# Side-chain swaps in a minibinder against a Streptomyces barstar-domain protein

The binder covered a largely helical surface of a barstar (barnase inhibitor) domain-containing protein from Streptomyces, where nonpolar side chains lay among charged loops. All structures and binding effects described here were predicted by computation, not measured.

Target sequence: MRSKVPFDITRPVAPWVVFGPRDAAEFTEQAAAFSAAGGRVYEVDARDLVDGAAVCDAFARAVGYPGSFGWNWDALVDRLDDLGDALTGGVGIVVVVRGADALLGADHLKVFMTMLCLGADRANNEVDPDGNLRDEPVVIEHFVFLLDELRAEEFAAVIEHPDLVVGVERDFLTVTLDLDVWRPDPAGRPKAP

Starting binder, 63 residues: MKRKYSEKEKAIYEFLFIRLLRMVRDSGPSSKEFGLAFMSYLVDRVGFDKDYLLRIWNEELNK

The two are predicted to dock like this:
């Protein structure tokens, strides 16, 4: 039986968010492979991620985005397209968040994870949530949260929500969207349940 | 050059806004900043009416 790594940041596939030990060989190996393929690796300090405005500013500083530009799935794709191959290498980006232990007490973490996953889902997929072919190119996009001392499983309780799919496997916690929840009704306007 | 958004695209954005606000309601108060940032984007870049989105905001967060 082969042991599988529960994520692949080098391909346009979920999960979009991974928490794990900062020295995990899987992170080092995949980041190196991604860079070798032309992708860009950006780093952010978790202390800069305290609220929505701070998150937008931190990502703008790290990747070169304007201020509050890049924090939803459409704005992320638009910004990468606007900034061209220099920021993505023509392949995509991975954003590495250092010191993510600091986020365990953040009461915004579920919403933050949701916004990251929404952005990545749009960037990585050739179709929109309605199943229509997109006219933007696929851009590989993932978010890696490096832990200095905490175990990734400690984040499960603070991230879990019915609208998210949270996995805990080996030393990693993974987050993606429950697509049954986040895909709009094809007939048009959303309805409140 | 920023693209224009169709009515279908705006309907998708409105759906996402509502779902995000429900997540904000289920989360701590600092998560409201993400809702405000998304609302600001929808007004400034997508072209939504601010008073319209504020009505949705109040409706969803007061449930």
């Amino acid at each position: 039986m082969r042991s599988k790594v529960p994520f692949d940041i080098t391909r346009p596939v979920a999960p979009w968010v991974v928490f794990g030990p900062r020295d995990a060989a899987e992170f080092t190996e995949q980041a190196a492979a991604f860079s070798a393929a032309g992708g860009r690796v950006y780093e952010v300090d978790a202390r800069d991620l305290v609220d929505g405005a701070a998150v937008c500013d931190a990502f703008a500083r790290a990747v070169g985005y304007p201020g509050s530009f890049g924090w939803n799935w459409d704005a992320l794709v638009d910004r990468l397209d606007d900034l061209g191959d220099a920021l993505t290498g023509g392949v995509g980006i991975v954003v590495v968040v250092r010191g993510a232990d600091a986020l365990l007490g953040a009461d915004h973490l579920k919403v933050f994870m949701t916004m990251l996953c929404l952005g990545a889902d749009r960037a990585n997929n050739e179709v929109d949530p309605d199943g229509n072919l997109r006219d933007e190119p696929v851009v590989i996009e993932h978010f890696v949260f490096l832990l200095d001392e905490l175990r990734a499983e400690e984040f499960a309780a603070v991230i879990e929500h019915p609208d998210l799919v949270v996995g805990v496997e080996r030393d990693f916690l993974t987050v993606t969207l429950d697509l049954d929840v986040w895909r709009p009704d094809p007939a048009g306007r959303p309805k409140a349940p | 050059m920023k693209r224009k958004y169709s009515e279908k695209e705006k309907a998708i954005y409105e759906f996402l806004f509502i779902r995000l606000l429900r997540m904000v309601r289920d989360s701590g108060p600092s998560s409201k900043e993400f809702g405000l940032a998304f609302m600001s984007y929808l007004v400034d870049r997508v072209g939504f009416d601010k008073d319209y989105l504020l009505r949705i905001w109040n409706e969803e967060l007061n449930k």

Each mutant was built on and compared with the template, the best design up to that point. Swapped residues belong to the binder, and their contact partners to the target.

## Phe15Leu and Met23Tyr

In the first helix, Phe15 lay against target Pro184 and Pro190, and Met23 against Lys110, Val111, Thr114 and His161. The calculation strongly disfavored the mutant. No reliable placement emerged; losing the ring beside the prolines or crowding position 23 may have been responsible.

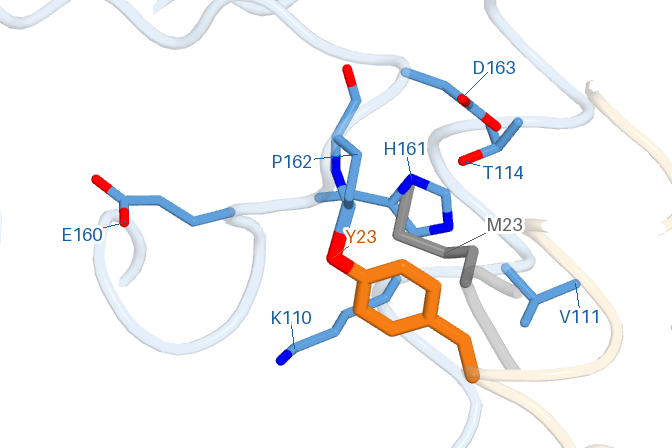
Met23Tyr near target Lys110, Val111, Thr114 and His161, with the old side chain gray, the new one orange and target residues blue. Dashes in these pictures mark polar contacts in a single prediction; the discussion ignores those that don't recur across predictions.

## Gly28Gln and Glu33Asn

Gly28, in a loop, formed a backbone hydrogen bond with target Asp107, while Glu33, in the second helix, touched Gly52. The predicted effect was negative. The binder shifted: Asn33 met Gly52 and Ala53, and Gln28 touched Asp107 without the bond, perhaps because the loop needed glycine's flexibility.

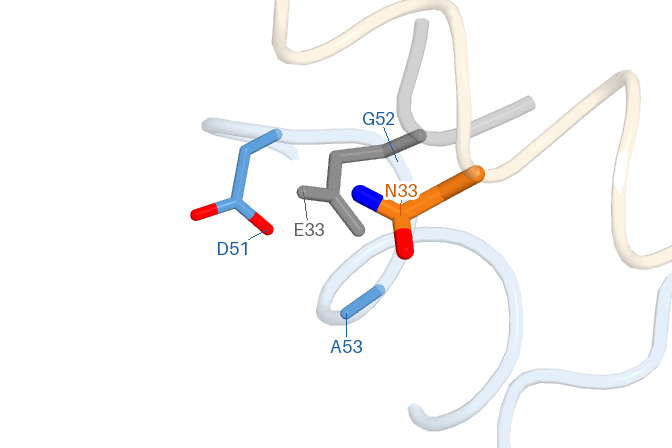
Glu33Asn beside target Asp51, Gly52 and Ala53.

## Phe15Ala and Ser31Tyr

Phe15 rested on the target's prolines, and Ser31, in the second helix, on His108 and Val111. This mutant ranked far lower and could not be docked with confidence. Alanine would leave the prolines exposed, and tyrosine may not have fitted in serine's space.

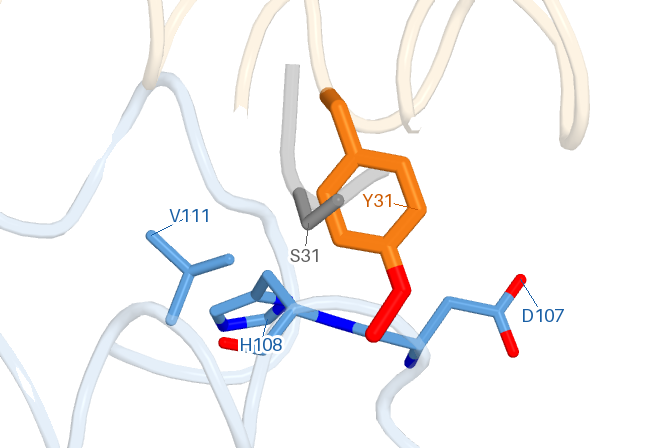
Ser31Tyr near target Asp107, His108 and Val111.

## Met23Gln and Glu60Ala

Met23 spanned the target patch around Val111, whereas Glu60, in the third helix, had no lasting partner. The modelled interface deteriorated. Gln23 hydrogen-bonded to Thr114 and kept His161 but lost Lys110 and Val111, suggesting that a polar bond poorly replaced nonpolar contact. Ala60 stayed off the target.

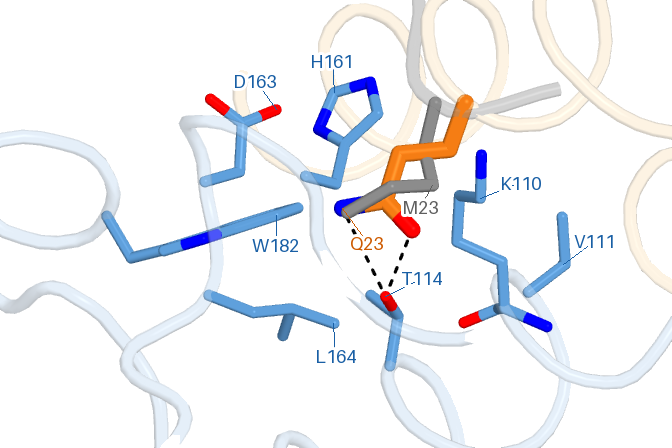
Met23Gln among target Lys110, Val111, Thr114 and His161.

## Phe34Lys and Arg45Ala

In the second helix, Phe34 nestled among target Gly52, Val55, Trp71, His108, Val111, Phe112 and Met115; Arg45 had no steady contact. The swaps were expected to hurt greatly. The binder's position became uncertain, plausibly because a charge is costly to bury in so hydrophobic a pocket.

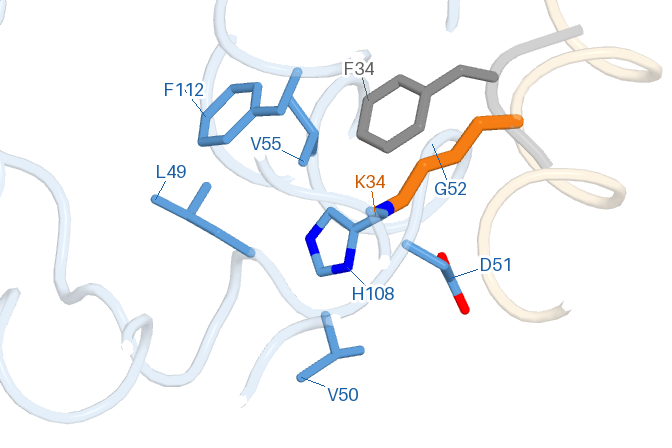
Phe34Lys, overlaid on the template's pose, near target Val55, His108 and Phe112.

## Lys8Pro and Arg19Tyr

Along the first helix, Lys8 formed a salt bridge with target Asp130, and Arg19 formed one with Asp163 while lying against Val181 and Trp182. The predicted effect was strongly negative, leaving no dependable complex. Both positive charges were removed, and proline may also have distorted the helix.

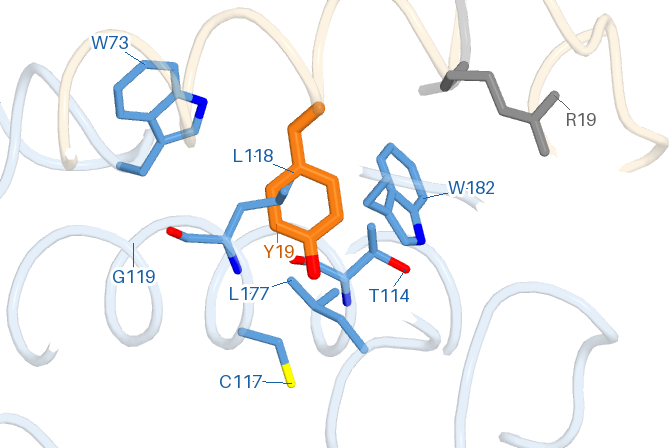
Arg19Tyr, overlaid on the template's pose, near target Thr114, Leu118 and Trp182.

## Lys2Arg and Glu33Gly

Lys2, near the amino terminus, had no regular partner, and Glu33 touched target Gly52. The mutant ranked higher and became the template. Arg2 remained unengaged and Gly33 only grazed Gly52 and Ala53, but binder Ser30 gained a backbone hydrogen bond to Gly52. Removing the side chain may have let the backbones approach, outweighing a lost salt bridge between binder Arg3 and target Glu136.

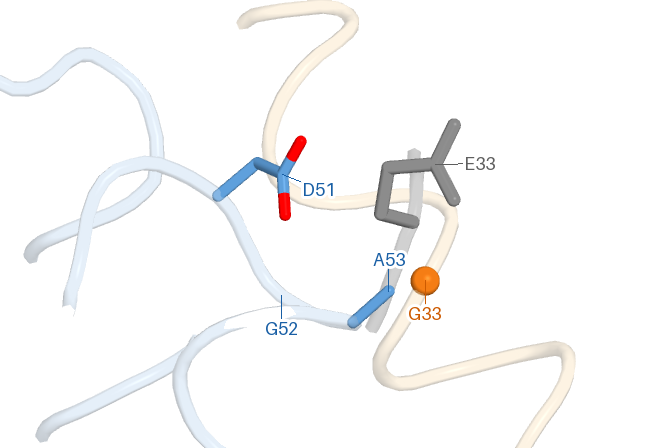
Glu33Gly beside target Asp51, Gly52 and Ala53.

## Leu20Ile and Ser27Arg

In the first helix, Leu20 touched target Met115, and Ser27 brushed Asp107, Lys110 and Val111. The mutant was heavily disfavored by the calculation, with no trustworthy binding geometry. Isoleucine's branching may have fitted poorly, or arginine may have been too bulky and too close to Lys110's charge.

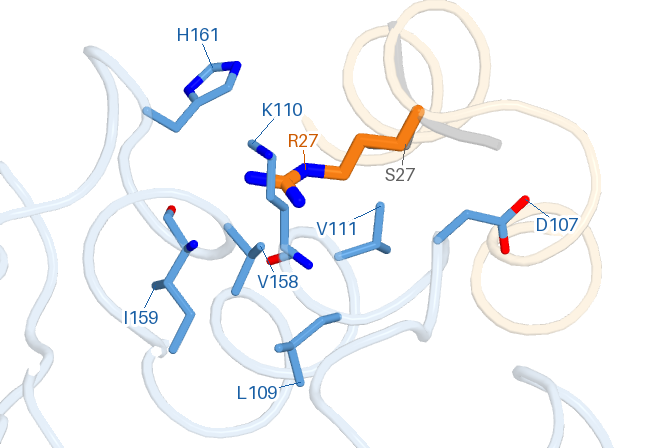
Ser27Arg, overlaid on the template's pose, near target Asp107, Lys110 and Val111.

## Ser27Tyr, Tyr41Phe and Val46Tyr

Ser27 skimmed the target near Asp107. In the second helix, Tyr41 lay against Trp73 and hydrogen-bonded to Asp74, while Val46 was unengaged. The modelled interface deteriorated sharply. Tyr27 reached Lys110 and His161, Phe41 met Asp74 and Asp78, and Tyr46 hydrogen-bonded to Arg122. However, the binder moved, and its Gly28 and Ser30 lost their bonds to Asp107, possibly displaced by the ring at 27.

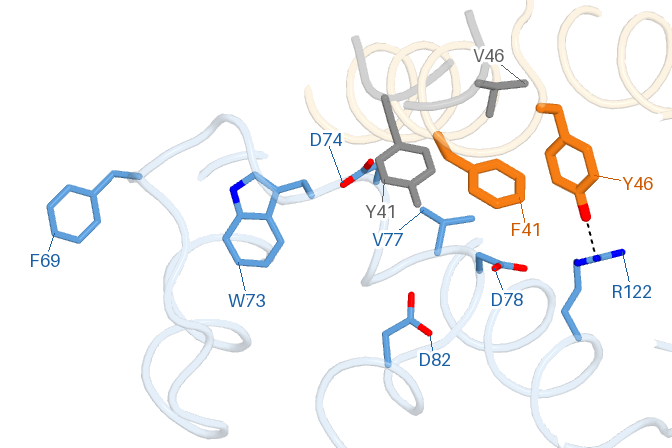
Tyr41Phe and Val46Tyr near target Trp73, Asp74, Asp78 and Arg122.

## Phe15Tyr, Leu16Gln and Leu20Phe

Phe15 touched target Trp182, Pro184 and Pro190, Leu16 touched Trp182, and Leu20 touched Met115. The predicted effect was positive, and all three swaps were carried forward. In a shifted pose, Tyr15 kept the prolines and hydrogen-bonded to the Val181 backbone, Gln16 bonded to Arg122 and the Trp182 backbone, and Phe20 spread across Val111, Thr114, Met115 and Leu118. Added polar bonds and fuller nonpolar coverage could both have contributed.

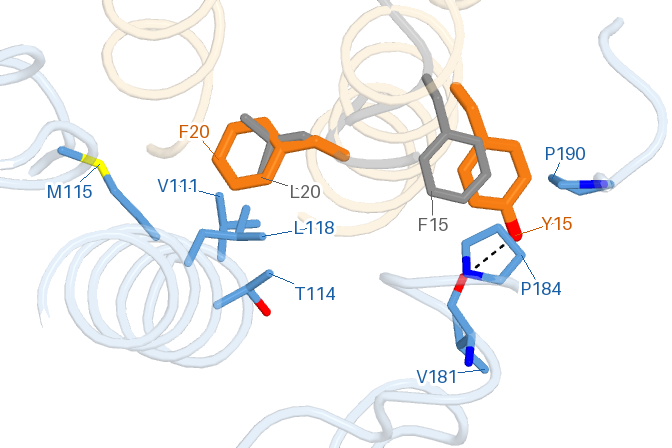
Phe15Tyr and Leu20Phe with target Val111, Met115, Leu118, Val181 and Pro184.

## Lys8Leu, Gln16Glu and Val24Ala

Lys8 touched target Asp130, Gln16 bonded to Arg122 and Trp182, and Val24, also in the first helix, touched Val111. The mutant ranked much lower and found no convincing placement. Glutamate cannot donate a hydrogen bond to a backbone carbonyl as glutamine can, though the other swaps may also have mattered.

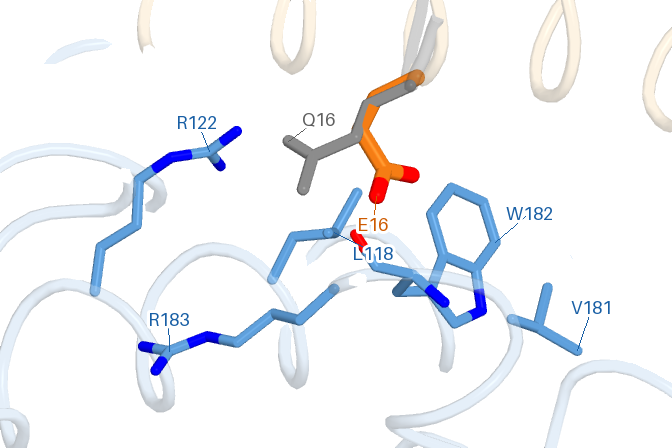
Gln16Glu, overlaid on the template's pose, near target Arg122 and Trp182.

## Ser27Asn and Arg45Glu

Ser27 now hydrogen-bonded to the target's Asp107 backbone, and Arg45 formed salt bridges with Asp74, Asp78 and Asp82. The predicted effect was essentially neutral, so the template stayed. Asn27 touched Val111 instead, and Glu45 faced like charges at Asp74 and Asp78. These contacts did not explain the tolerance.

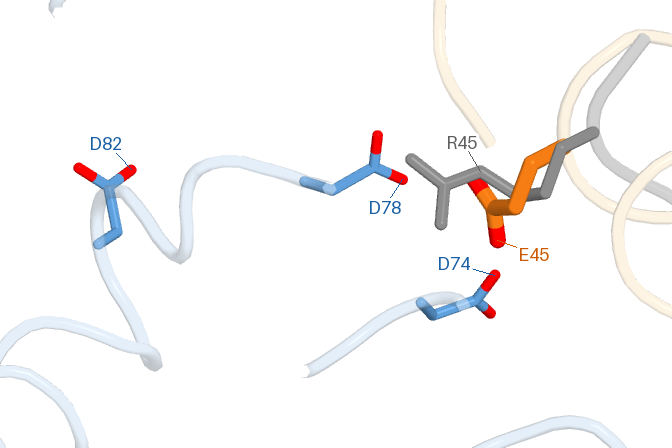
Arg45Glu near target Asp74, Asp78 and Asp82.

## Ala37Ser and Tyr41Phe

Both second-helix residues rested on target Trp73, with Tyr41 also touching Val77 and Asp78. The calculation favored this mutant, making it the template. Ser37 grazed Cys56 and Phe69, and Phe41 moved to Asn72, while binder Arg3 reached Trp73 and binder Tyr5 hydrogen-bonded to Asp74. This rearrangement may explain the gain. Tyr41Phe had also appeared in a much poorer mutant, so its own contribution remained unclear.

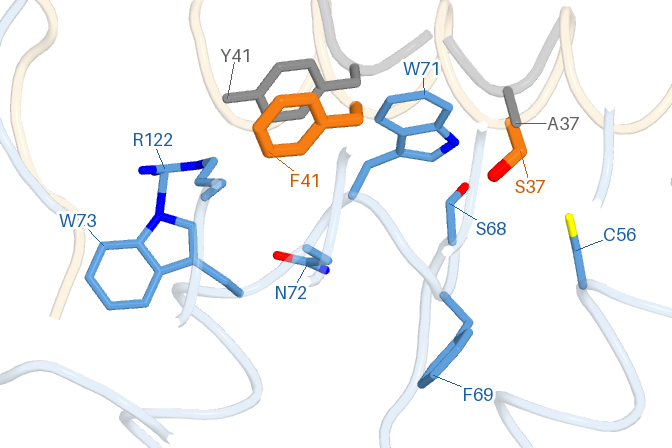
Ala37Ser and Tyr41Phe near target Cys56, Phe69, Asn72 and Trp73.

## Asp26Glu, Phe34Met and Val43Ala

Phe34 occupied the target's hydrophobic pocket; Asp26 in the first helix and Val43 in the second lacked steady partners. The modelled interface was about as good as before, and the template was retained. Glu26 hydrogen-bonded to His161 and Ala43 remained free. Met34 kept the pocket contacts except Val55, suggesting that a large nonpolar side chain could serve without being aromatic.

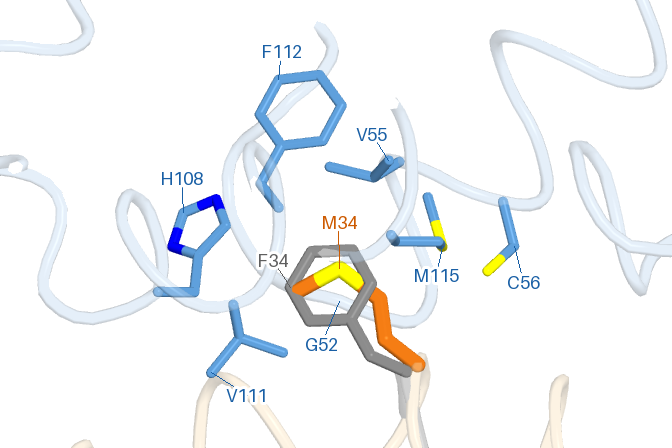
Phe34Met among target Val55, His108, Val111, Phe112 and Met115.

## Tyr13Phe, Phe20Leu and Ser31Val

Tyr13, in the first helix, hydrogen-bonded to target Arg122, Phe20 covered Val111, Thr114, Met115 and Leu118, and Ser31 touched Val111. The swaps were expected to hurt considerably and were not kept. The binder shifted, with Val31 against His108 and Val111. Phe13 still touched Arg122 but lost the bond, and Leu20 reached only Met115; either loss may have contributed.

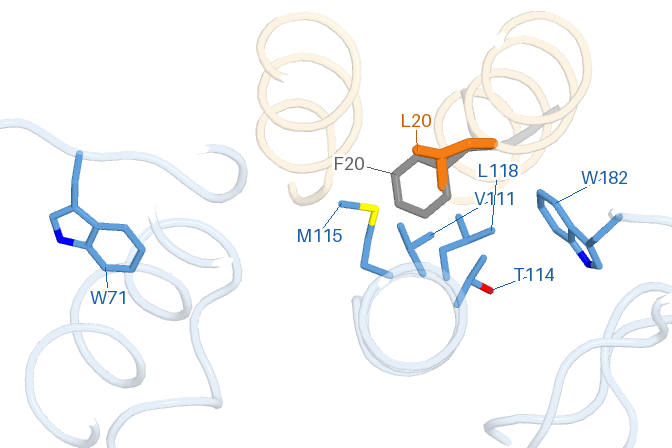
Phe20Leu near target Val111, Thr114, Met115 and Leu118.

## The resulting design

The best design combined Lys2Arg, Phe15Tyr, Leu16Gln, Leu20Phe, Glu33Gly, Ala37Ser and Tyr41Phe. It ranked far higher than the start, with a confidently predicted interface.

Final sequence: MRRKYSEKEKAIYEYQFIRFLRMVRDSGPSSKGFGLSFMSFLVDRVGFDKDYLLRIWNEELNK

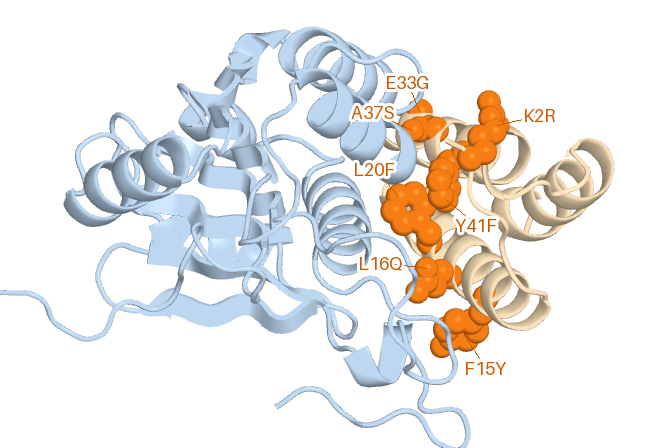
The final complex, with the target pale blue, the binder pale orange and side chains differing from the start as orange spheres.

## What the predictions favored

Because swaps were always grouped, these preferences remain inferences. The predictions favored large nonpolar binder side chains around target Val111, Thr114 and Met115: phenylalanine at 20, methionine at 23, and phenylalanine or methionine at 34. They also favored an aromatic ring at 15 against target Pro184, and hydrogen bonds from binder Tyr13 to Arg122, Tyr15 to Val181 and Gln16 to Trp182. Binder Arg3, Lys8 and Arg19 supplied positive charges opposite target acids, and small residues suited positions 27, 28, 31 and 33.

The calculations argued against a charge at 34, glutamine or tyrosine at 23, glutamate at 16, proline at 8, loss of the ring at 15 or 20, and bulky residues at 27 or 31.